Designing a minibinder against Naesvirus Gp15

The binder covers a surface of Naesvirus Gp15 made mostly of loops, with short stretches of helix and strand, where arginines lie among nonpolar side chains and exposed backbone. All structures and binding changes here are computed predictions, unconfirmed by measurement.

Target: MLTIPSHKLKAALTHAAKQDIRYYLNGILLEAAVNGDLHIVATDGHRAFIGRIAGGATSWPEFTSLIIPTDAIKVAAKKGDVTVAPAGARYALGSTLFDAIDGRFPDWRRIVPRGPAQPNENDWNADYLADAQTALRTWSGRKYAVTRLTPRGKNAGATVTCADDSAFSVLVPVRCGKDEVIVDDAFEPAAAR

Starting binder: MSEEQKELFEEEIEKLFNVIIDEYGEYKGFLSMNLKMDPDEDGPYGLMKKYVEEKGKVDVEEFKKSPEYKEIKKQVDELLEKHKDEIKKALK

Predicted structure:
Amino acid sequence: MLTIPSHKLKAALTHAAKQDIRYYLNGILLEAAVNGDLHIVATDGHRAFIGRIAGGATSWPEFTSLIIPTDAIKVAAKKGDVTVAPAGARYALGSTLFDAIDGRFPDWRRIVPRGPAQPNENDWNADYLADAQTALRTWSGRKYAVTRLTPRGKNAGATVTCADDSAFSVLVPVRCGKDEVIVDDAFEPAAAR
Amino acid sequence: MSEEQKELFEEEIEKLFNVIIDEYGEYKGFLSMNLKMDPDEDGPYGLMKKYVEEKGKVDVEEFKKSPEYKEIKKQVDELLEKHKDEIKKALK
Repeated sequence: MLTIPSHKLKAALTHAAKQDIRYYLNGILLEAAVNGDLHIVATDGHRAFIGRIAGGATSWPEFTSLIIPTDAIKVAAKKGDVTVAPAGARYALGSTLFDAIDGRFPDWRRIVPRGPAQPNENDWNADYLADAQTALRTWSGRKYAVTRLTPRGKNAGATVTCADDSAFSVLVPVRCGKDEVIVDDAFEPAAAR
Repeated sequence: MSEEQKELFEEEIEKLFNVIIDEYGEYKGFLSMNLKMDPDEDGPYGLMKKYVEEKGKVDVEEFKKSPEYKEIKKQVDELLEKHKDEIKKALK
């Protein structure tokens, strides 16, 4: 069985889809790496969260991957560590039984933007930036998480990182309709006249 | 296949991917995520893989004339239309 800190599953929840017709996005991917690391991944197609637990799959050598419905995580991932184990034809997350989502989760390695930082030429959704910071703080278990957005050129995706290098988020850019504030006499205080 | 052969294969796929994505301007970030995440072998990324498997080394001008290019563009346009409300919110 796997043993996972509940706060790390909670961190990934912030980036999972909610009732997407791509039903496999309405869950969290657990994926074993060949070196025994465990990846915890969520995406809704606009942002993604990728966390890594060093050696997190070594306790279950036959484990490859599993998509856990977000509803099971909301119920079971409360406090402390939670286990993931087979339970007959189903699985258990702690004491919560669930059916794994039957589908192909995205290959997250393909969606991570790569290459050196480039000057920022994009706008970013502030709510998605805030979610990334919250997820990284939650993952690390720290009160504070100073985050860095690393853009990679015009219209390209960015990574959001913090001091804990075992997790990061990926954001896609957006475009604000205005790039300056227009100030005229309409903004002057009435007393100034 | 060897690690070197895998790297060359991925480089050729990335050429095709960049040909498509660069034509879509401000949607490049959204499409980069959503095309690469699609596991469907008949989806745009799957079709690029099949094209490279058949051709080996890619000629971009030949690709742009191919039926695969036309089908990929069609599916990209459909994806953008399908998600237009989500994209408006994200781009707004």

Edits always name binder residues. Each trial is built on and compared with the running best, initially the starting binder.

1. Problem: Is predicted binding preserved, improved or reduced following E26K+G29V+Y45W? Solution: Reduced. Beforehand, E26 has no steady contact, G29 in helix 2 grazes target V172 and P173, and Y45 in helix 3 rests against target R110. The variant cannot be placed reliably, so crowding by the larger side chains is only a guess.

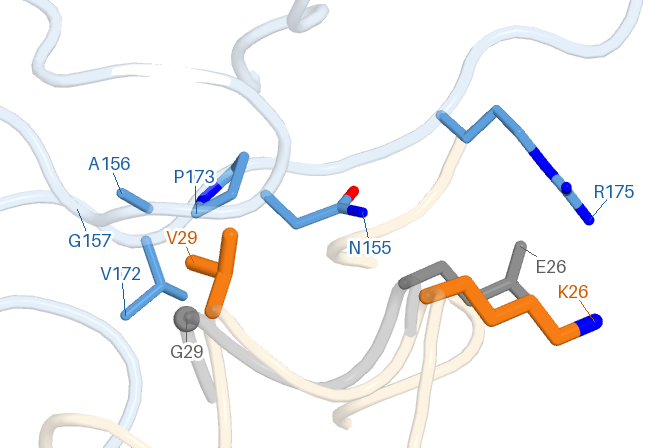
G29V and E26K overlaid on the earlier pose near target V172, P173 and R175, with old side chains gray, new ones orange and target residues blue. Each close-up shows one of several predicted models, with close polar atoms joined by dashes; the text follows the consensus of the predictions, so the two can differ.

2. Problem: If the binder carried G29I+Y45Q+L91W, would its predicted binding get stronger? Solution: No, it would weaken. Again the pose is uncertain. Isoleucine may be too bulky for glycine's place, but the ring that met target R110 also goes, and L91 in helix 5 grows.

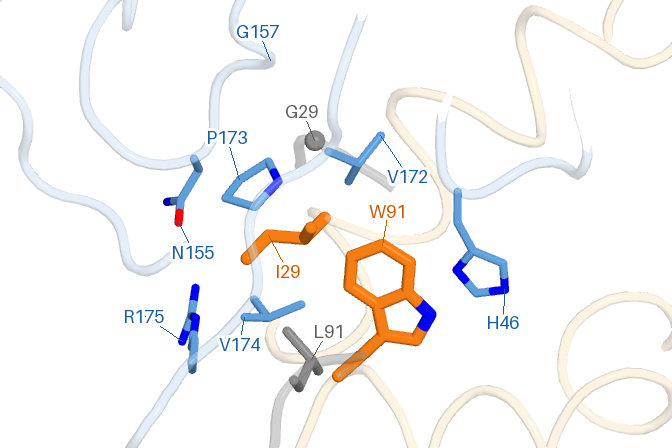
G29I and L91W near target H46, V172, P173 and V174.

3. Problem: What does G29A+N34I+L91I do to predicted binding? Solution: It weakens it greatly. N34 in helix 2 hydrogen-bonds to target R22 and the backbone of target G45, which an isoleucine side chain cannot do. Without a dependable pose, and with G29 changed again, the cause stays open.

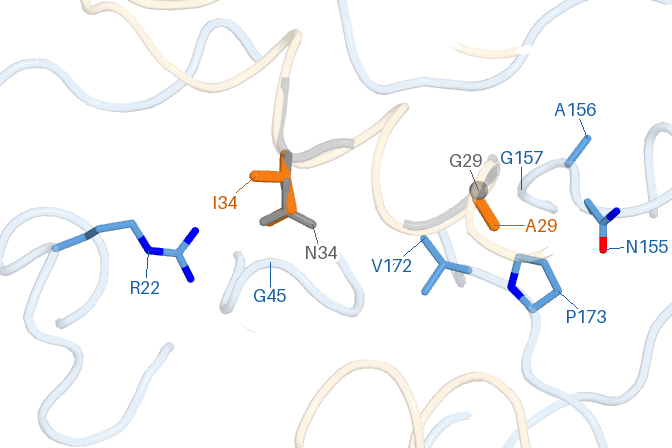
G29A and N34I overlaid on the earlier pose near target R22, G45 and V172.

4. Problem: Does E26N+N34S+L91Y favour or disfavour predicted binding? Solution: It does neither. S34 keeps the bond to target R22 but loses target G45, and packing against target R110 lessens. Meanwhile Y91 meets target V174, and binder D22 and K28 bond to target K154 and N155 respectively. Gains may offset losses; the starting binder stays.

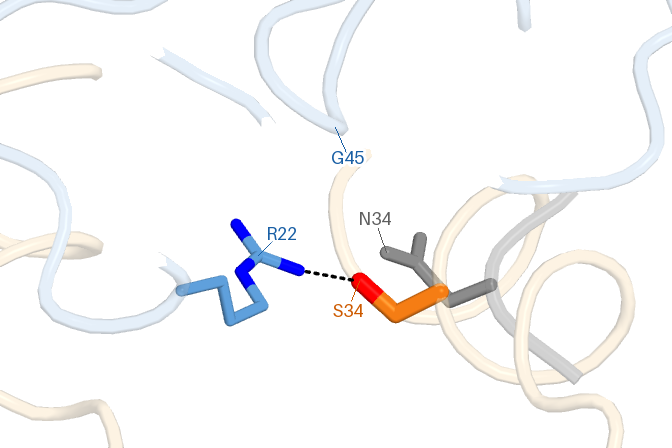
N34S beside target R22 and G45.

5. Problem: Does K28A+E86S do anything to predicted binding? Solution: Yes, it strengthens it. E86 in helix 5 sat near target D20, a like charge; serine removes that repulsion and hydrogen-bonds to target H46. A28 settles against target N155, which lysine only brushed, and binder A90 gains target N125 and Y128. Either edit could be responsible, and both enter the running best.

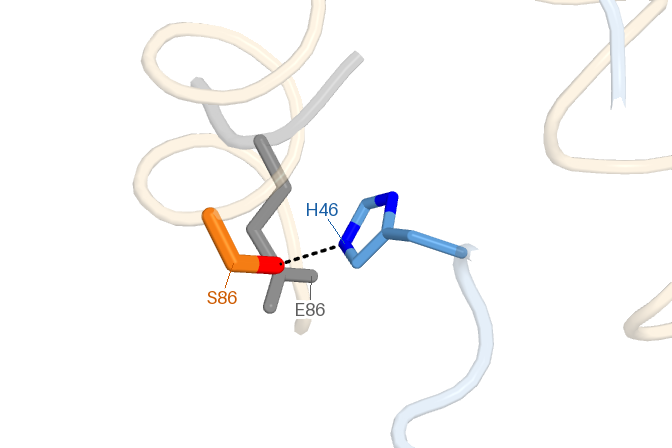
E86S beside target H46.

6. Problem: Is predicted binding preserved, improved or reduced following I13V+F17N+P39Q+K49M? Solution: Improved. In the loop after helix 2, Q39 keeps proline's packing against target R104 while hydrogen-bonding to it and to the backbone of target F105. M49 removes a positive charge near target R110. Both plausibly help, whereas positions 13 and 17 make no steady contact. All four edits carry forward.

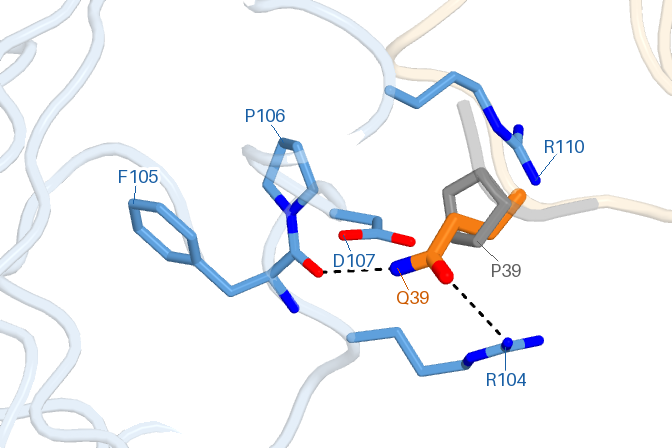
P39Q beside target R104, F105 and P106.

7. Problem: If the binder carried E26I+Q39K+Y45N+A90L, would its predicted binding get stronger? Solution: No, it would weaken. K39 adds target P106 and D107, but N45 scarcely reaches target R110, and binder K36 and D38 lose their backbone bonds to it. L90 trades target N125 and Y128 for V174. These losses may outweigh the gains.

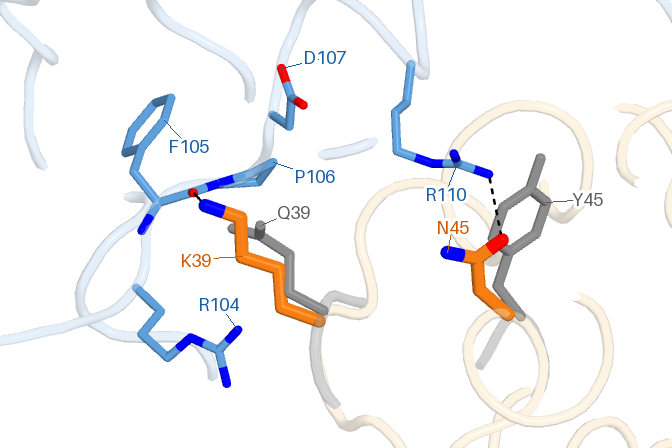
Q39K and Y45N near target R104, D107 and R110.

8. Problem: What does M33E+H83G+I87V+A90R do to predicted binding? Solution: It weakens it sharply. M33 in helix 2 nestles among target G45, R47, I111, V170 and V172, a largely nonpolar setting where burying a charge is probably costly. G83 also removes the ring lying against target I21 and R22. No reliable pose emerges to separate these effects.

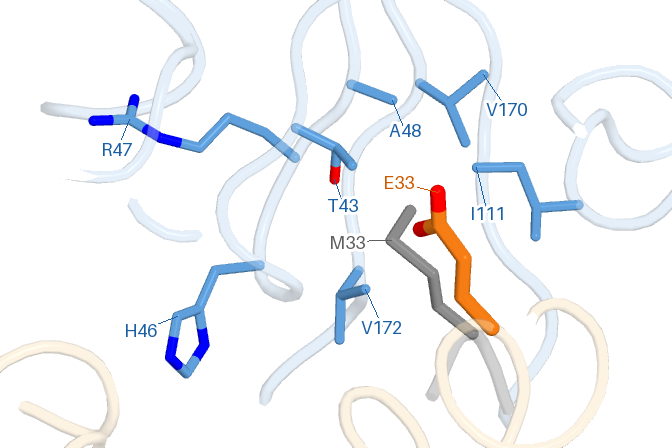
M33E overlaid on the earlier pose near target R47, I111, V170 and V172.

9. Problem: Does A28P+D38N+K92I favour or disfavour predicted binding? Solution: It disfavours it. P28 still touches target N155, but binder D22 loses its hydrogen bond there, and N38 lacks the backbone bond D38 made with target R110. Proline may distort helix 2, and losing a negative charge near arginine may also matter.

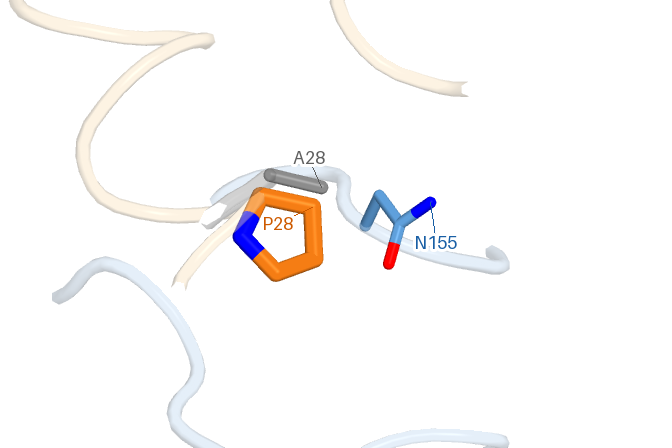
A28P beside target N155.

10. Problem: Does I21Q+N34Q+Y45T+I87E do anything to predicted binding? Solution: Yes, it weakens it greatly. Q34 retains asparagine's hydrogen bonds but no longer lies snugly against target G45. T45 leaves target R110, Q21 and E87 lose light contacts, and binder A28 and S32 release target N155. The damage appears widely spread.

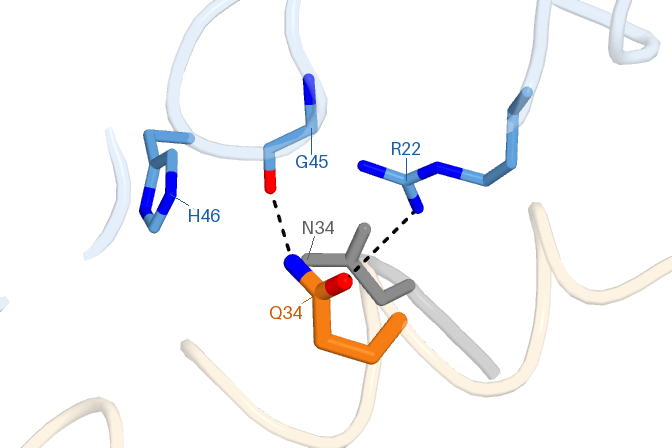
N34Q beside target R22, G45 and H46.

11. Problem: Is predicted binding preserved, improved or reduced following N34E+H83Y+A90V? Solution: Greatly reduced. E34 forms a salt bridge with target R22 but gives up target G45. Y83 loses target I21, V90 loses target N125 and Y128, and binder L91 leaves target V174. Helix 5 seems less well seated, and the salt bridge does not compensate.

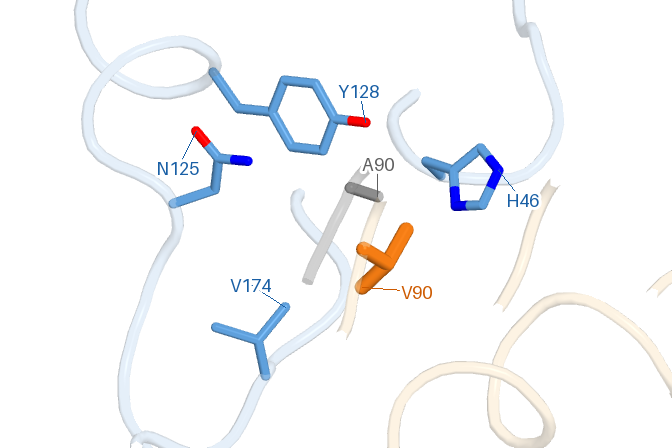
A90V near target H46, N125 and Y128.

12. Problem: If the binder carried M33L+K36R+I87T+A90L, would its predicted binding get stronger? Solution: No, it would weaken considerably. L33 swaps target V170 for H46, and R36 reproduces lysine's contacts. T87 loses its light touch on target H46, L90 loses target N125 and Y128, and binder L91 leaves target V174. Alanine's small size may matter at 90.

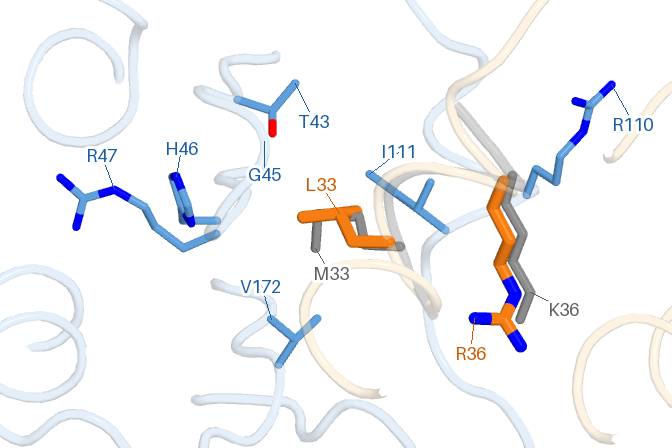
M33L and K36R near target R47, R110, I111 and V172.

13. Problem: What does A28S+M33F do to predicted binding? Solution: It weakens it greatly. S28 adds a hydrogen bond to target N155, and F33 touches the same residues as methionine. The contacts do not explain the result, though a rigid ring might fit less comfortably than a flexible chain.

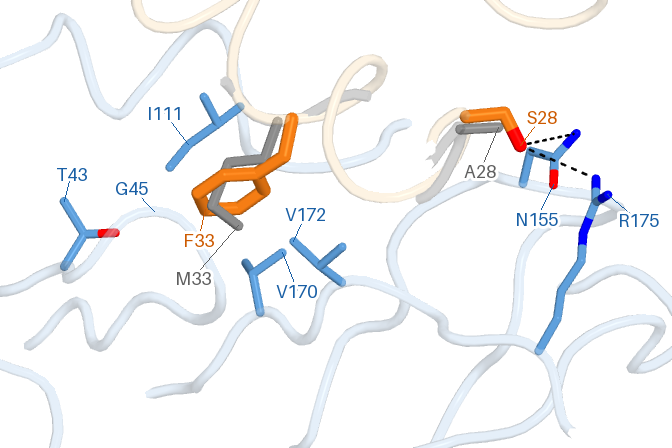
M33F and A28S near target I111, V170, V172 and N155.

14. Problem: Does E11K+I21S+L79F favour or disfavour predicted binding? Solution: It favours it. F79 in helix 5 newly brushes target R22, while K11 and S21 in helix 1 make no steady contact. Binder M33 exchanges target V170 for H46, and S32 loses a bond to target N155. These small shifts offer no clear explanation. All three edits join the running best.

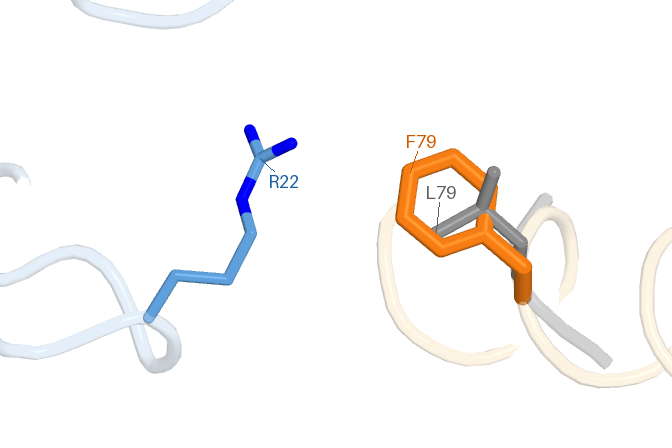
L79F beside target R22.

15. Problem: Does A28Y+Q39P+S86E+A90V do anything to predicted binding? Solution: Yes, it weakens it sharply. P39 gives up the hydrogen bonds to target R104 and F105, E86 replaces the bond to target H46 with repulsion near target D20, and V90 loses target N125. Y28 adds contacts with target N155 and R175, apparently too little to offset these losses.

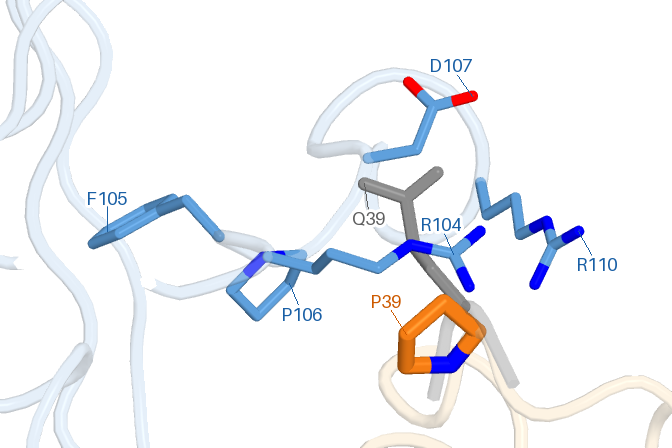
Q39P beside target R104, F105 and P106.

16. Problem: Is predicted binding preserved, improved or reduced following S32T+K36D+H83M? Solution: Reduced. D36 keeps the backbone bond to target R110 but loses target I111, perhaps because it is shorter than lysine. M83 only skims target D20 and R22, where histidine lay firmly against target I21 and R22. T32, like serine, just grazes target N155.

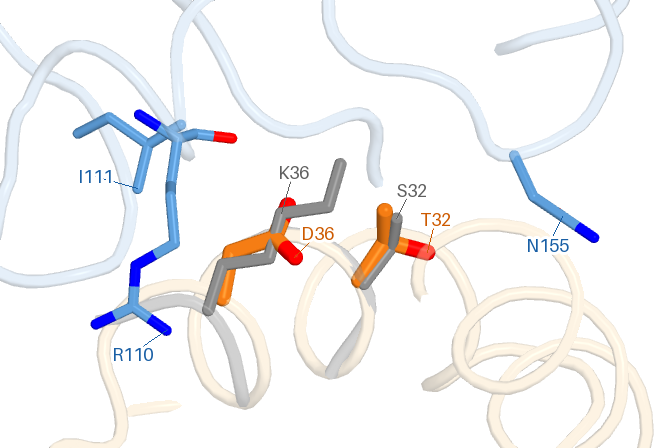
K36D and S32T near target R110, I111 and N155.

The overall best comes from trial 14 and combines E11K+I13V+F17N+I21S+K28A+P39Q+K49M+L79F+E86S. It has a confidently modelled interface and is predicted to bind far better than the start.

Final binder: MSEEQKELFEKEVEKLNNVISDEYGEYAGFLSMNLKMDQDEDGPYGLMMKYVEEKGKVDVEEFKKSPEYKEIKKQVDEFLEKHKDSIKKALK

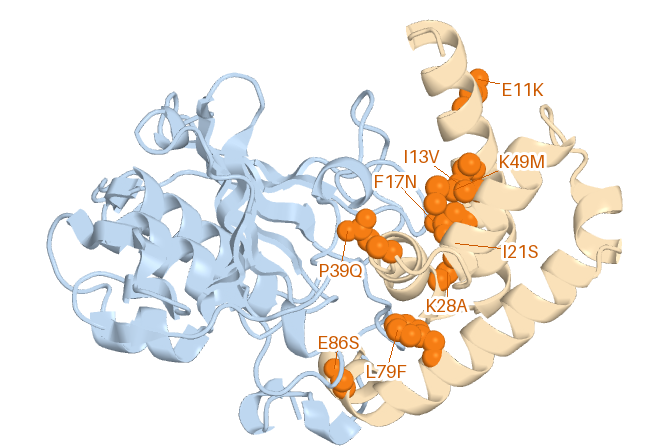
The final complex, with the target pale blue, the binder pale orange and side chains that differ from the start as orange spheres.

What does this target want? Edits always came in groups, so each preference is an inference. In helix 2, the predictions favour flexible, nonpolar M33 near target I111 and V172, with N34 bonding to target R22 and G45, K36 reaching target R110 and I111, and small residues at 28 and 29. F30 and M37, never edited, rest against target H46 and against target L25, G45 and P106, respectively.

Beyond that helix, they favour D38 and aromatic Y45 at target R110, an uncharged residue at 49, and Q39 hydrogen-bonding to target R104 and F105. Helix 5 does best with H83 against target I21 and R22, small polar S86 at target H46, and A90 beside target N125 and Y128.

The predictions discourage like charges near target D20 or R110, a charge or ring at 33, extra bulk at 29 or 90, and proline at 28. An added hydrogen bond or salt bridge does not by itself ensure stronger predicted binding.